Scientist: What surface does this minibinder cover on MinC, the septum site-determining protein from Bacillota? Here are the sequences.

Target: MRVPAPAPARRRRLTPSERPALLVRGTVRSGRQIRHNGDVIVLGDVNPGGQVVAAGDVVVMGTLRGMVHAGATGEHTAVVAAFRLAPTQLRIANYLARPPEEPGGHPEYPELALVRDGVVVVRPLGPSVLPDLGPAPLRSNRR

Starting binder: EEFELFLENLKKIFKNGELDEEIIKILKKINKTFKKYVEGLLPEGEDIVPSFKNLEEEDDDPEKFKKNFEEDLEFFKKFLKEKFGIEQ

Backbone model:
């Protein structure tokens, strides 16, 4: 086996999309902050007062009730997913979502947050309970 | 148990055919995140995990996307179970 042509001529720092994801096992409790220069997966909840800051996407396999900041380096295509999405603060890149206080939210279904047309919108990932209303302007106060 | 609920909801959505381009984009990003985590645990020089499909490809076939995504989630669930003993 001869020398492969390794790409080692240059070692650049990986972009956020190229870095391995960080997997956090357990609950991010109040007063704790998770920071990762890439994507973050939380196997657990993020309690109020807990914080997750990721350069890329954030996936919470539980209830997100704390603060989350996806795309923290300015990546506005980053997304946030949670089995229950009830954050105290949700930010994607430099776009801030308002906290929802709607009756009959969707605690039984996962929800996805993304930036569409410069606004953070939430899409439920559930059965046909919510047809394509797309943005959830009713989930936040009047703008 | 959270994985099982996620899979059940996903199956219902796939059966109803309610995926639009925006949801598909988001699901691809989630898949990529899982893939990057698994790849970060592989020995150097290994390619992507054979069970993971390349959902990053621009696959226009929604039914093929649904099947591949579901298979990748099942693989990720099994991967976590073997790696960390997670059953829920």
């Amino acid at each position: 086996m001869r020398v492969p042509a390794p790409a080692p001529a240059r070692r650049r720092r990986l972009t956020p999309s190229e870095r391995p994801a960080l997997l956090v096992r357990g609950t991010v409790r109040s007063g704790r902050q998770i920071r990762h220069n890439g994507d973050v997966i939380v196997l657990g909840d993020v309690n109020p007062g807990g914080q997750v800051v990721a350069a890329g996407d954030v996936v919470v396999m539980g209830t997100l009730r704390g603060m989350v900041h996806a795309g923290a380096t300015g990546e506005h295509t980053a997304v946030v997913a949670a089995f229950r999405l009830a954050p105290t603060q949700l930010r994607i890149a430099n776009y801030l979502a308002r906290p929802p206080e709607e009756p009959g939210g969707h605690p039984e279904y996962p929800e996805l947050a993304l930036v569409r047309d410069g606004v953070v919108v939430v899409r439920p990932l559930g059965p046909s309970v919510l047809p394509d209303l797309g943005p959830a302007p009713l989930r936040s106060n009047r703008r | 148990e959270e994985f099982e609920l996620f899979l059940e909801n996903l199956k219902k959505i796939f059966k109803n055919g309610e995926l639009d381009e925006e949801i598909i984009k988001i699901l691809k990003k989630i898949n990529k995140t899982f893939k990057k985590y698994v790849e970060g645990l592989l020995p150097e020089g290994e390619d992507i995990v054979p069970s993971f499909k390349n959902l990053e490809e621009e696959d226009d076939d929604p039914e093929k996307f649904k099947k591949n995504f579901e298979e990748d989630l099942e693989f990720f669930k099994k991967f976590l179970k073997e790696k960390f003993g997670i059953e829920q």

Colleague: It covers a largely hydrophobic face of target strands and loops, including Ile41, Val59, Met61 and Leu125, bordered by the charged Asp39, Asp57, Arg116 and Arg123. The binder meets it mainly with helices 1 and 2. All structures and binding effects here come from computation, not measurement.

Scientist: The starting design is our first reference. One candidate changes binder Glu2 to Pro, Thr33 to Val and Lys66 to Glu. Glu2 touches target Phe83, Thr33 hydrogen-bonds to target Asp39 and Asp57, and Lys66 has no lasting contact. How does it stack up?

Colleague: Ahead in predicted binding, so it becomes the reference. Pro2 meets target Met61, and Val33 loses the hydrogen bonds but rests against target Asp39, Ile41 and Asp57. Valine may suit its greasy neighbour Ile41, though no edit can be credited alone.

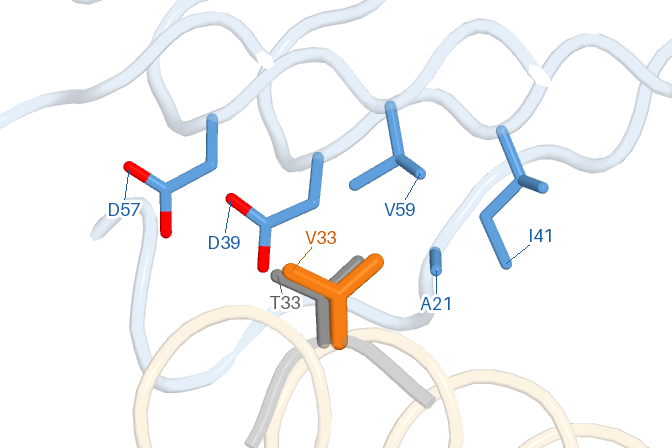
Binder Thr33 to Val near target Asp39, Ile41 and Asp57, with the old side chain gray, the new one orange and target residues blue. The close-ups each come from a single predicted structure, whose polar contacts are dashed; the text goes by what most predictions agree on, which may be fewer bonds.

Scientist: Binder Phe34 lies against target Ile41 and Val59. Does Phe34 to Leu make the association less stable?

Colleague: No, predicted stability is about the same, and the reference stays. Leucine keeps target Ile41 and trades Val59 for Met61, so an aromatic ring seems optional here.

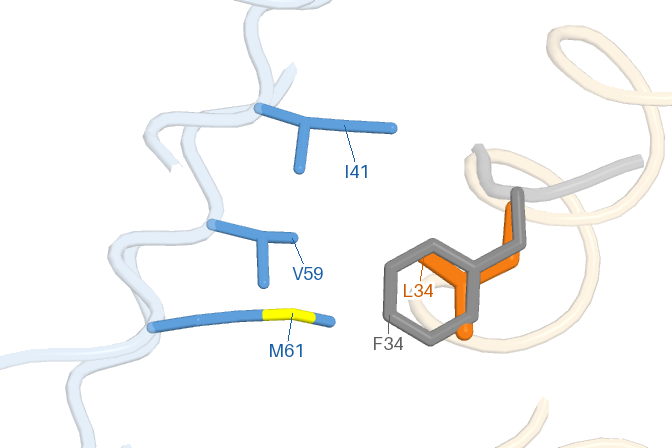
Binder Phe34 to Leu beside target Ile41, Val59 and Met61.

Scientist: Take Ile26 to Leu, Leu27 to Glu and Tyr37 to Val. On the target, Ile26 touches Leu112 and Leu114, Leu27 touches Leu125, and Tyr37 covers Ala21, Leu23 and Ile41. Do these undermine the reference?

Colleague: Yes, severely, with no reliable binding arrangement predicted. A charge beside target Leu125 or the loss of tyrosine's broad ring could be responsible.

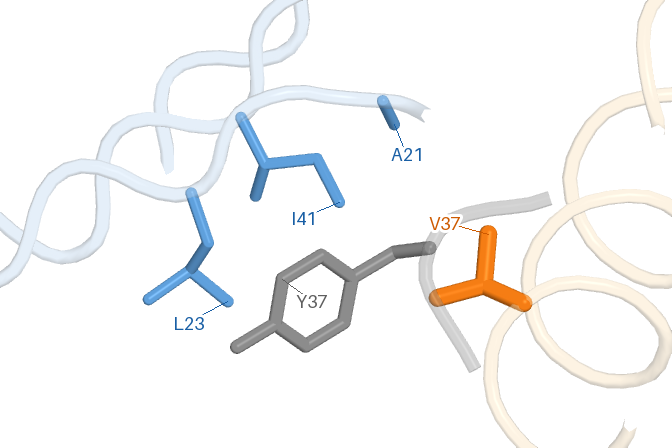
Binder Tyr37 to Val, overlaid on the reference pose, with target Ala21, Leu23 and Ile41.

Scientist: Binder Asn9 sits against target Pro110. Is Asn9 to Gly an upgrade?

Colleague: Yes, a large predicted upgrade, and the new reference. Glycine only grazes target Glu108, Tyr109 and Pro110, but binder Phe6 gains target Val59, Ala81 and Ala82. A few contacts elsewhere lapse. Removing bulk probably lets helix 1 settle closer and seat that ring.

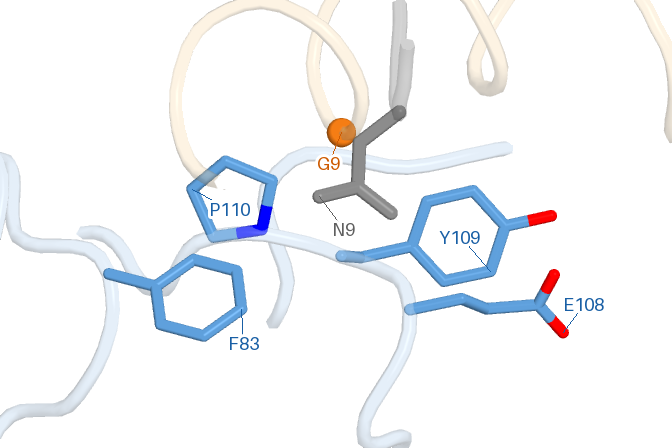
Binder Asn9 to Gly near target Glu108, Tyr109 and Pro110.

Scientist: The binder's loop residue Glu18 hydrogen-bonds through its backbone to target Ser128. How do you rate Glu18 to Ala?

Colleague: Most likely very harmful, by prediction. Alanine touches target Pro127, and the bonds to Ser128 vanish. Alanine has the same backbone atoms, so the loop may have shifted, but the contacts don't explain why.

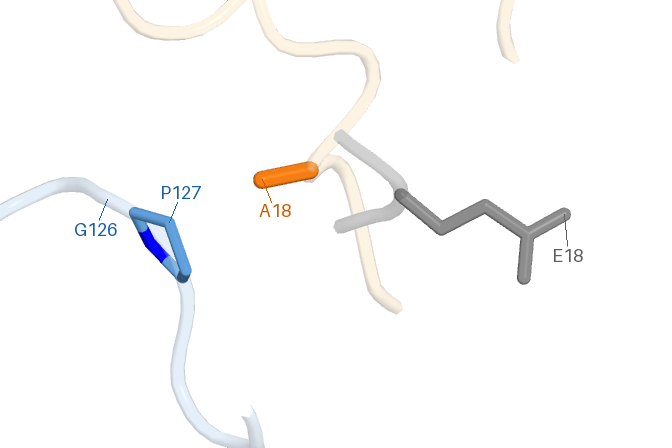
Binder Glu18 to Ala beside target Gly126 and Pro127.

Scientist: How does Leu10 to Glu, with Phe84 to Leu and Ile86 to Leu, compare? Leu10 touches target Pro110 and Leu125, Phe84 touches target Leu23, Arg25 and Leu43, and Ile86 has no regular partner.

Colleague: Far behind in the predictions, with no dependable placement. Burying glutamate among nonpolar groups is a plausible cause, though shrinking Phe84 could contribute.

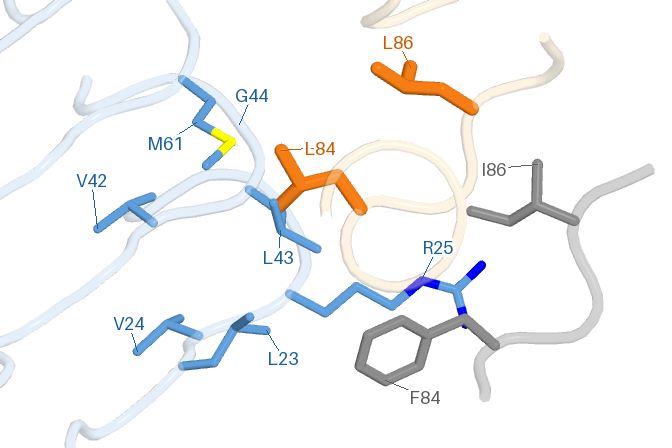
Binder Phe84 to Leu and Ile86 to Leu, overlaid on the reference pose, near target Leu23, Arg25 and Leu43.

Scientist: Binder Leu27 just brushes target Leu125. Does Leu27 to Tyr destabilize the association?

Colleague: Yes, it is predicted to be much less stable, and no convincing complex emerges. So light a contact hardly explains that. Perhaps leucine supports the binder's own helix packing, where a bulky or polar replacement fits poorly.

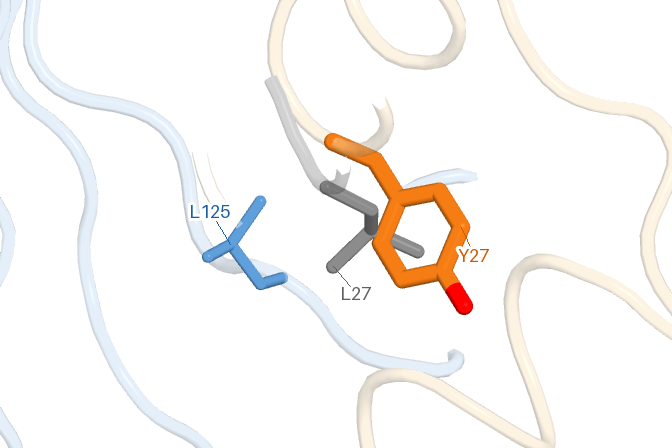
Binder Leu27 to Tyr next to target Leu125.

Scientist: Consider Leu19 to Pro, Ile26 to Val and Leu80 to Ile. Leu19 skims target Gly126 and Pro127, Ile26 touches target Leu112 and Leu125, and Leu80 meets target Leu43. Do they undermine the reference?

Colleague: No, they are predicted to build on it, and all carry forward. Val26 adds target Val79, Pro19 also skims target Ser128, and Ile80 keeps Leu43. Binder Lys29 gains a hydrogen bond to target Thr77's backbone. Proline may stiffen the loop and valine may fit more snugly, but their effects aren't separable.

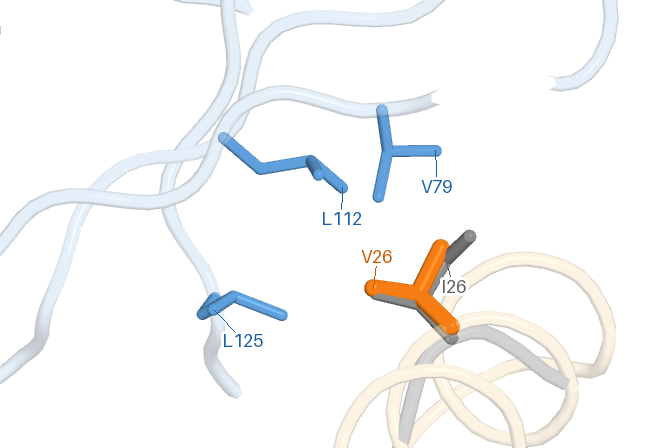
Binder Ile26 to Val among target Val79, Leu112 and Leu125.

Scientist: Are Lys12 to Arg, Asn16 to Leu and Asp20 to Arg an upgrade? Lys12 grazes target Glu108 and Tyr109, Asn16 hydrogen-bonds to both, and Asp20 forms a salt bridge with target Arg123 and touches Ser128.

Colleague: No, a steep predicted downgrade, leaving the binder's position uncertain. Arg20 would face a like charge, and leucine's side chain cannot hydrogen-bond. Either could matter.

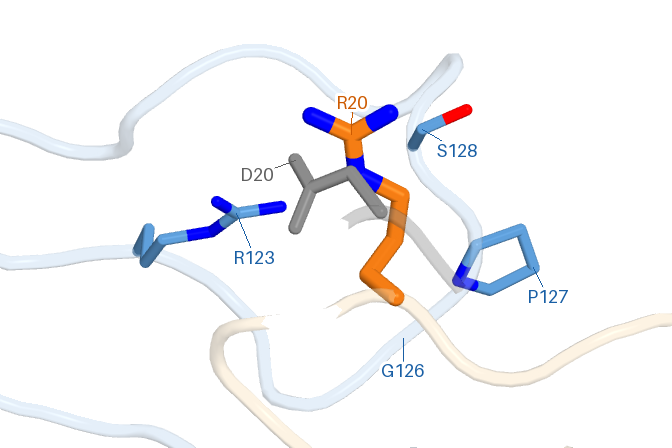
Binder Asp20 to Arg, overlaid on the reference pose, near target Arg123 and Ser128.

Scientist: Rate Phe3 to Met, Gly40 to Tyr and Phe76 to Trp. Phe3 touches target Leu43 and Met61, Phe76 also touches Met61, and Gly40 has no stable contact.

Colleague: Very harmful, most likely, and no trustworthy complex is predicted. The added bulk at 40 and 76 may disturb the binder's fold or its fit, but the cause is unresolved.

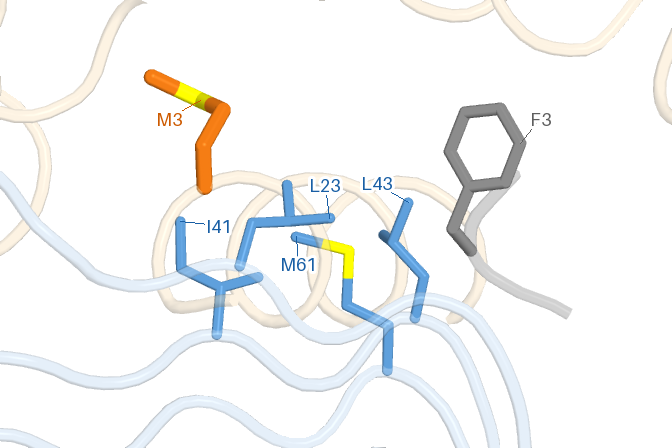
Binder Phe3 to Met, overlaid on the reference pose, near target Leu43 and Met61.

Scientist: Where do Pro2 to Gln, Asp20 to Glu and Phe84 to Tyr land? On the target, Pro2 brushes Met61, Asp20 engages Arg123 and Ser128, and Phe84 meets Leu23, Arg25 and Leu43.

Colleague: Far behind the reference in predicted binding. Gln2 touches target Gly62. Glu20 keeps the salt bridge but loses Ser128, Tyr84 loses Leu43, and binder Phe6 and Ile13 shed contacts. Even conservative swaps may together unseat helix 1.

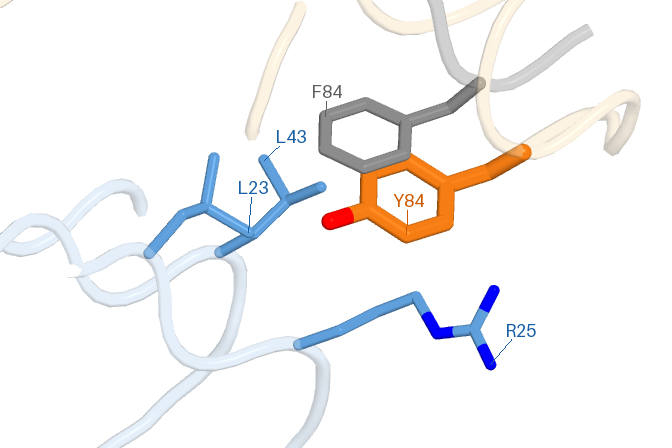
Binder Phe84 to Tyr with target Leu23, Arg25 and Leu43.

Scientist: Do Lys15 to Asp, Ile23 to Val and Asp72 to Ser make the association less stable? Of these, only binder Ile23 holds steady contacts, with target Arg123 and Leu125.

Colleague: No, it is predicted to become more stable, making this the reference. Val23 keeps only Leu125, while Asp15 and Ser72 still have no steady partner. Binder Phe76 gains target Ile41, and Ile80 loses target Leu43. These contacts don't clearly account for the gain.

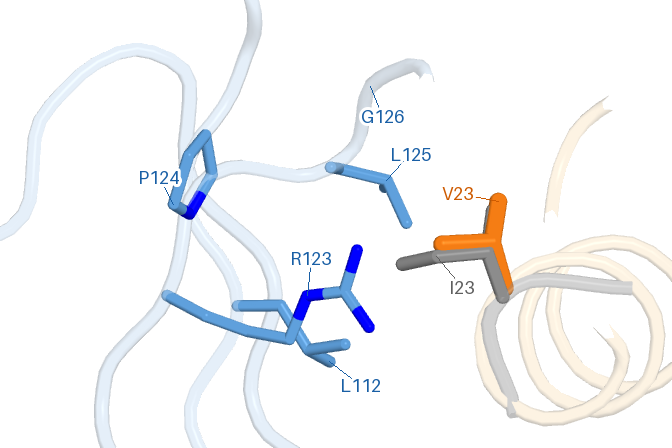
Binder Ile23 to Val near target Arg123 and Leu125.

Scientist: Do Phe3 to His, Val23 to Ile and Phe34 to Ile undermine it? Phe3 touches target Leu43 and Met61, Val23 touches target Leu125, and Phe34 touches target Ile41 and Met61.

Colleague: No, the candidate keeps pace in the predictions, and the reference stays. His3 retains both partners and adds a backbone hydrogen bond to Met61. Ile23 regains target Arg123, while Ile34 only grazes its partners. Gains and losses may cancel.

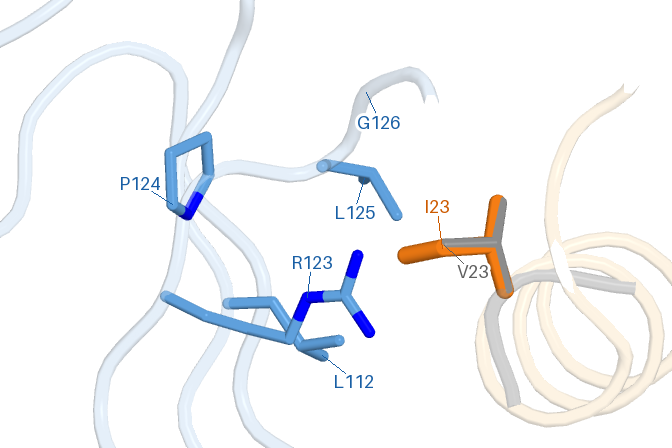
Binder Val23 to Ile near target Arg123 and Leu125.

Scientist: Are Phe3 to Met, Phe6 to Leu and Phe84 to Tyr an upgrade? On the target, Phe3 meets Leu43 and Met61, Phe84 meets Leu23, Arg25 and Leu43, and Phe6 nestles among Val59, Met61, Ala81, Ala82, Phe83 and Pro110.

Colleague: No, a large predicted downgrade. Leu6 keeps only Met61 and Pro110, and both Met3 and Tyr84 lose Leu43. An underfilled pocket is one likely contributor.

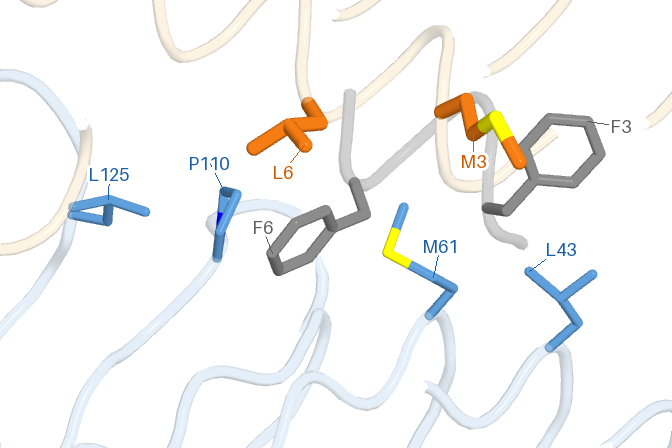
Binder Phe6 to Leu and Phe3 to Met, with the old binder overlaid on the new pose, near target Leu43, Met61 and Pro110.

Scientist: How would you rate Phe6 to His alone, in that same pocket?

Colleague: Most likely very harmful to predicted binding. Histidine touches target Met61, Gly62 and Phe83 but loses Val59, Ala81, Ala82 and Pro110. The pocket seems to need a ring both large and nonpolar, which neither histidine nor leucine supplies.

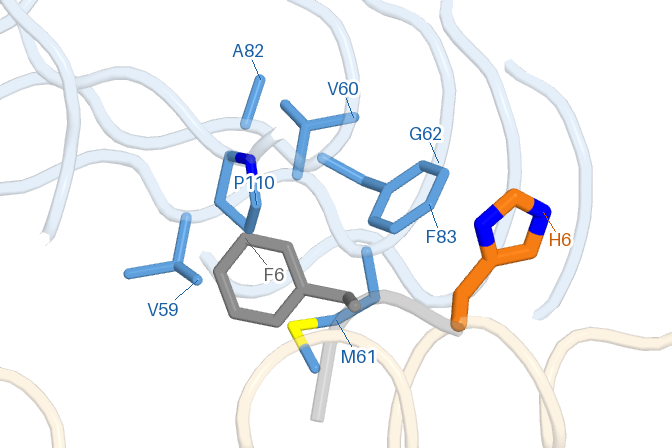
Binder Phe6 to His among target Val59, Met61, Gly62, Ala82, Phe83 and Pro110.

Scientist: How do Ile13 to Asp, Val23 to Pro and Tyr37 to Trp compare? Ile13 touches target Leu125 and Gly126, Val23 shares Leu125, and Tyr37 covers target Ala21, Leu23 and Ile41.

Colleague: They are predicted to fall far behind, with no credible docking. Aspartate brings charge to a greasy patch, proline can disrupt helix 2, and tryptophan may crowd its site. Any could be responsible.

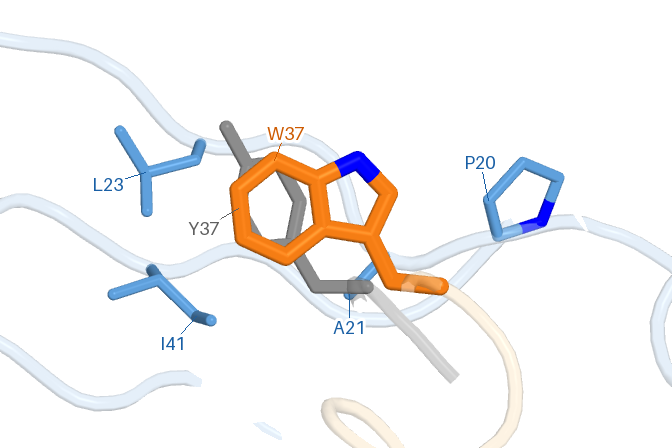
Binder Tyr37 to Trp, overlaid on the reference pose, with target Ala21, Leu23 and Ile41.

Scientist: Binder Gly9 lightly touches target Glu108, Tyr109 and Pro110. Does Gly9 to Ser make the association less stable?

Colleague: No, predicted stability is about the same, so glycine stays. Serine rests against Pro110, apparently small enough to fit where asparagine was less suitable.

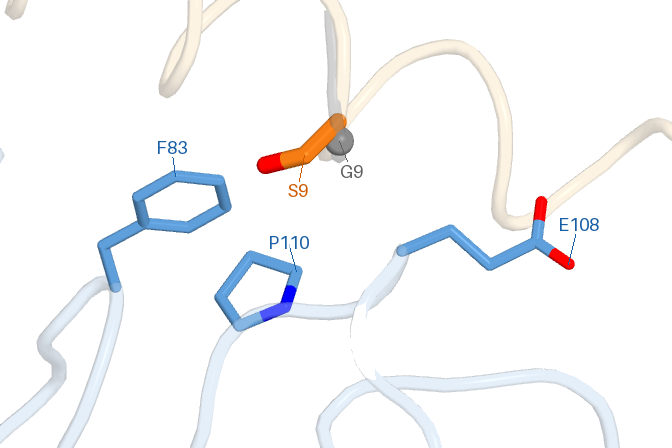
Binder Gly9 to Ser near target Phe83, Glu108 and Pro110.

Scientist: Which design comes out best overall?

Colleague: The reference that took on Asp15, Val23 and Ser72. It also carries Pro2, Gly9, Pro19, Val26, Val33, Glu66 and Ile80, and is predicted to bind far better than the start.

Final binder: EPFELFLEGLKKIFDNGEPDEEVIKVLKKINKVFKKYVEGLLPEGEDIVPSFKNLEEEDDDPEKFEKNFEESLEFFKKFIKEKFGIEQ

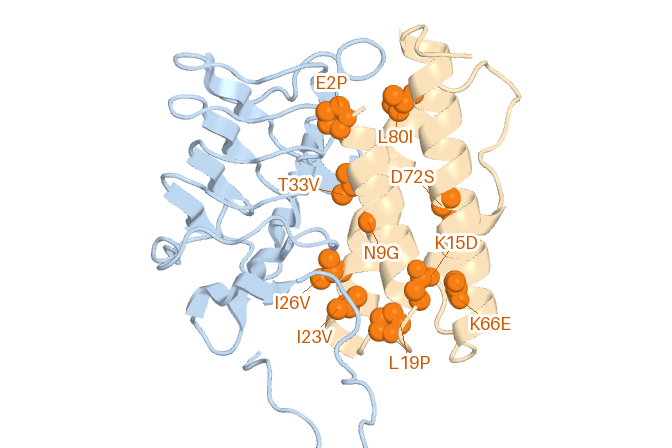
The whole final complex, with the target pale blue, the binder pale orange and side chains that differ from the start as orange spheres.

Scientist: So what does this target want from a binder?

Colleague: The predictions favor phenylalanine at binder position 6, filling the pocket around target Val59, Met61 and Ala81, with a small glycine or serine at 9. They favor hydrophobic Leu10, Ile13, Val23, Val26 and Leu27 around target Leu125, and Val33, Tyr37, Phe76 and Phe84 over the patch of target Leu23, Ile41 and Leu43. Position 34 accepts phenylalanine or leucine.

At the rim, the favored design pairs binder Asp20 with target Arg123, Glu22 with target Arg116 and Arg123, Lys29 with target Asp57, and Lys36 with target Asp39, while binder Asn16 hydrogen-bonds to target Tyr109.

Single edits argue against histidine at 6, asparagine at 9, alanine at 18 and tyrosine at 27. Combined edits suggest, less firmly, avoiding charges on the hydrophobic face, a positive charge at 20, proline within helix 2, and replacements for Tyr37 or Phe84.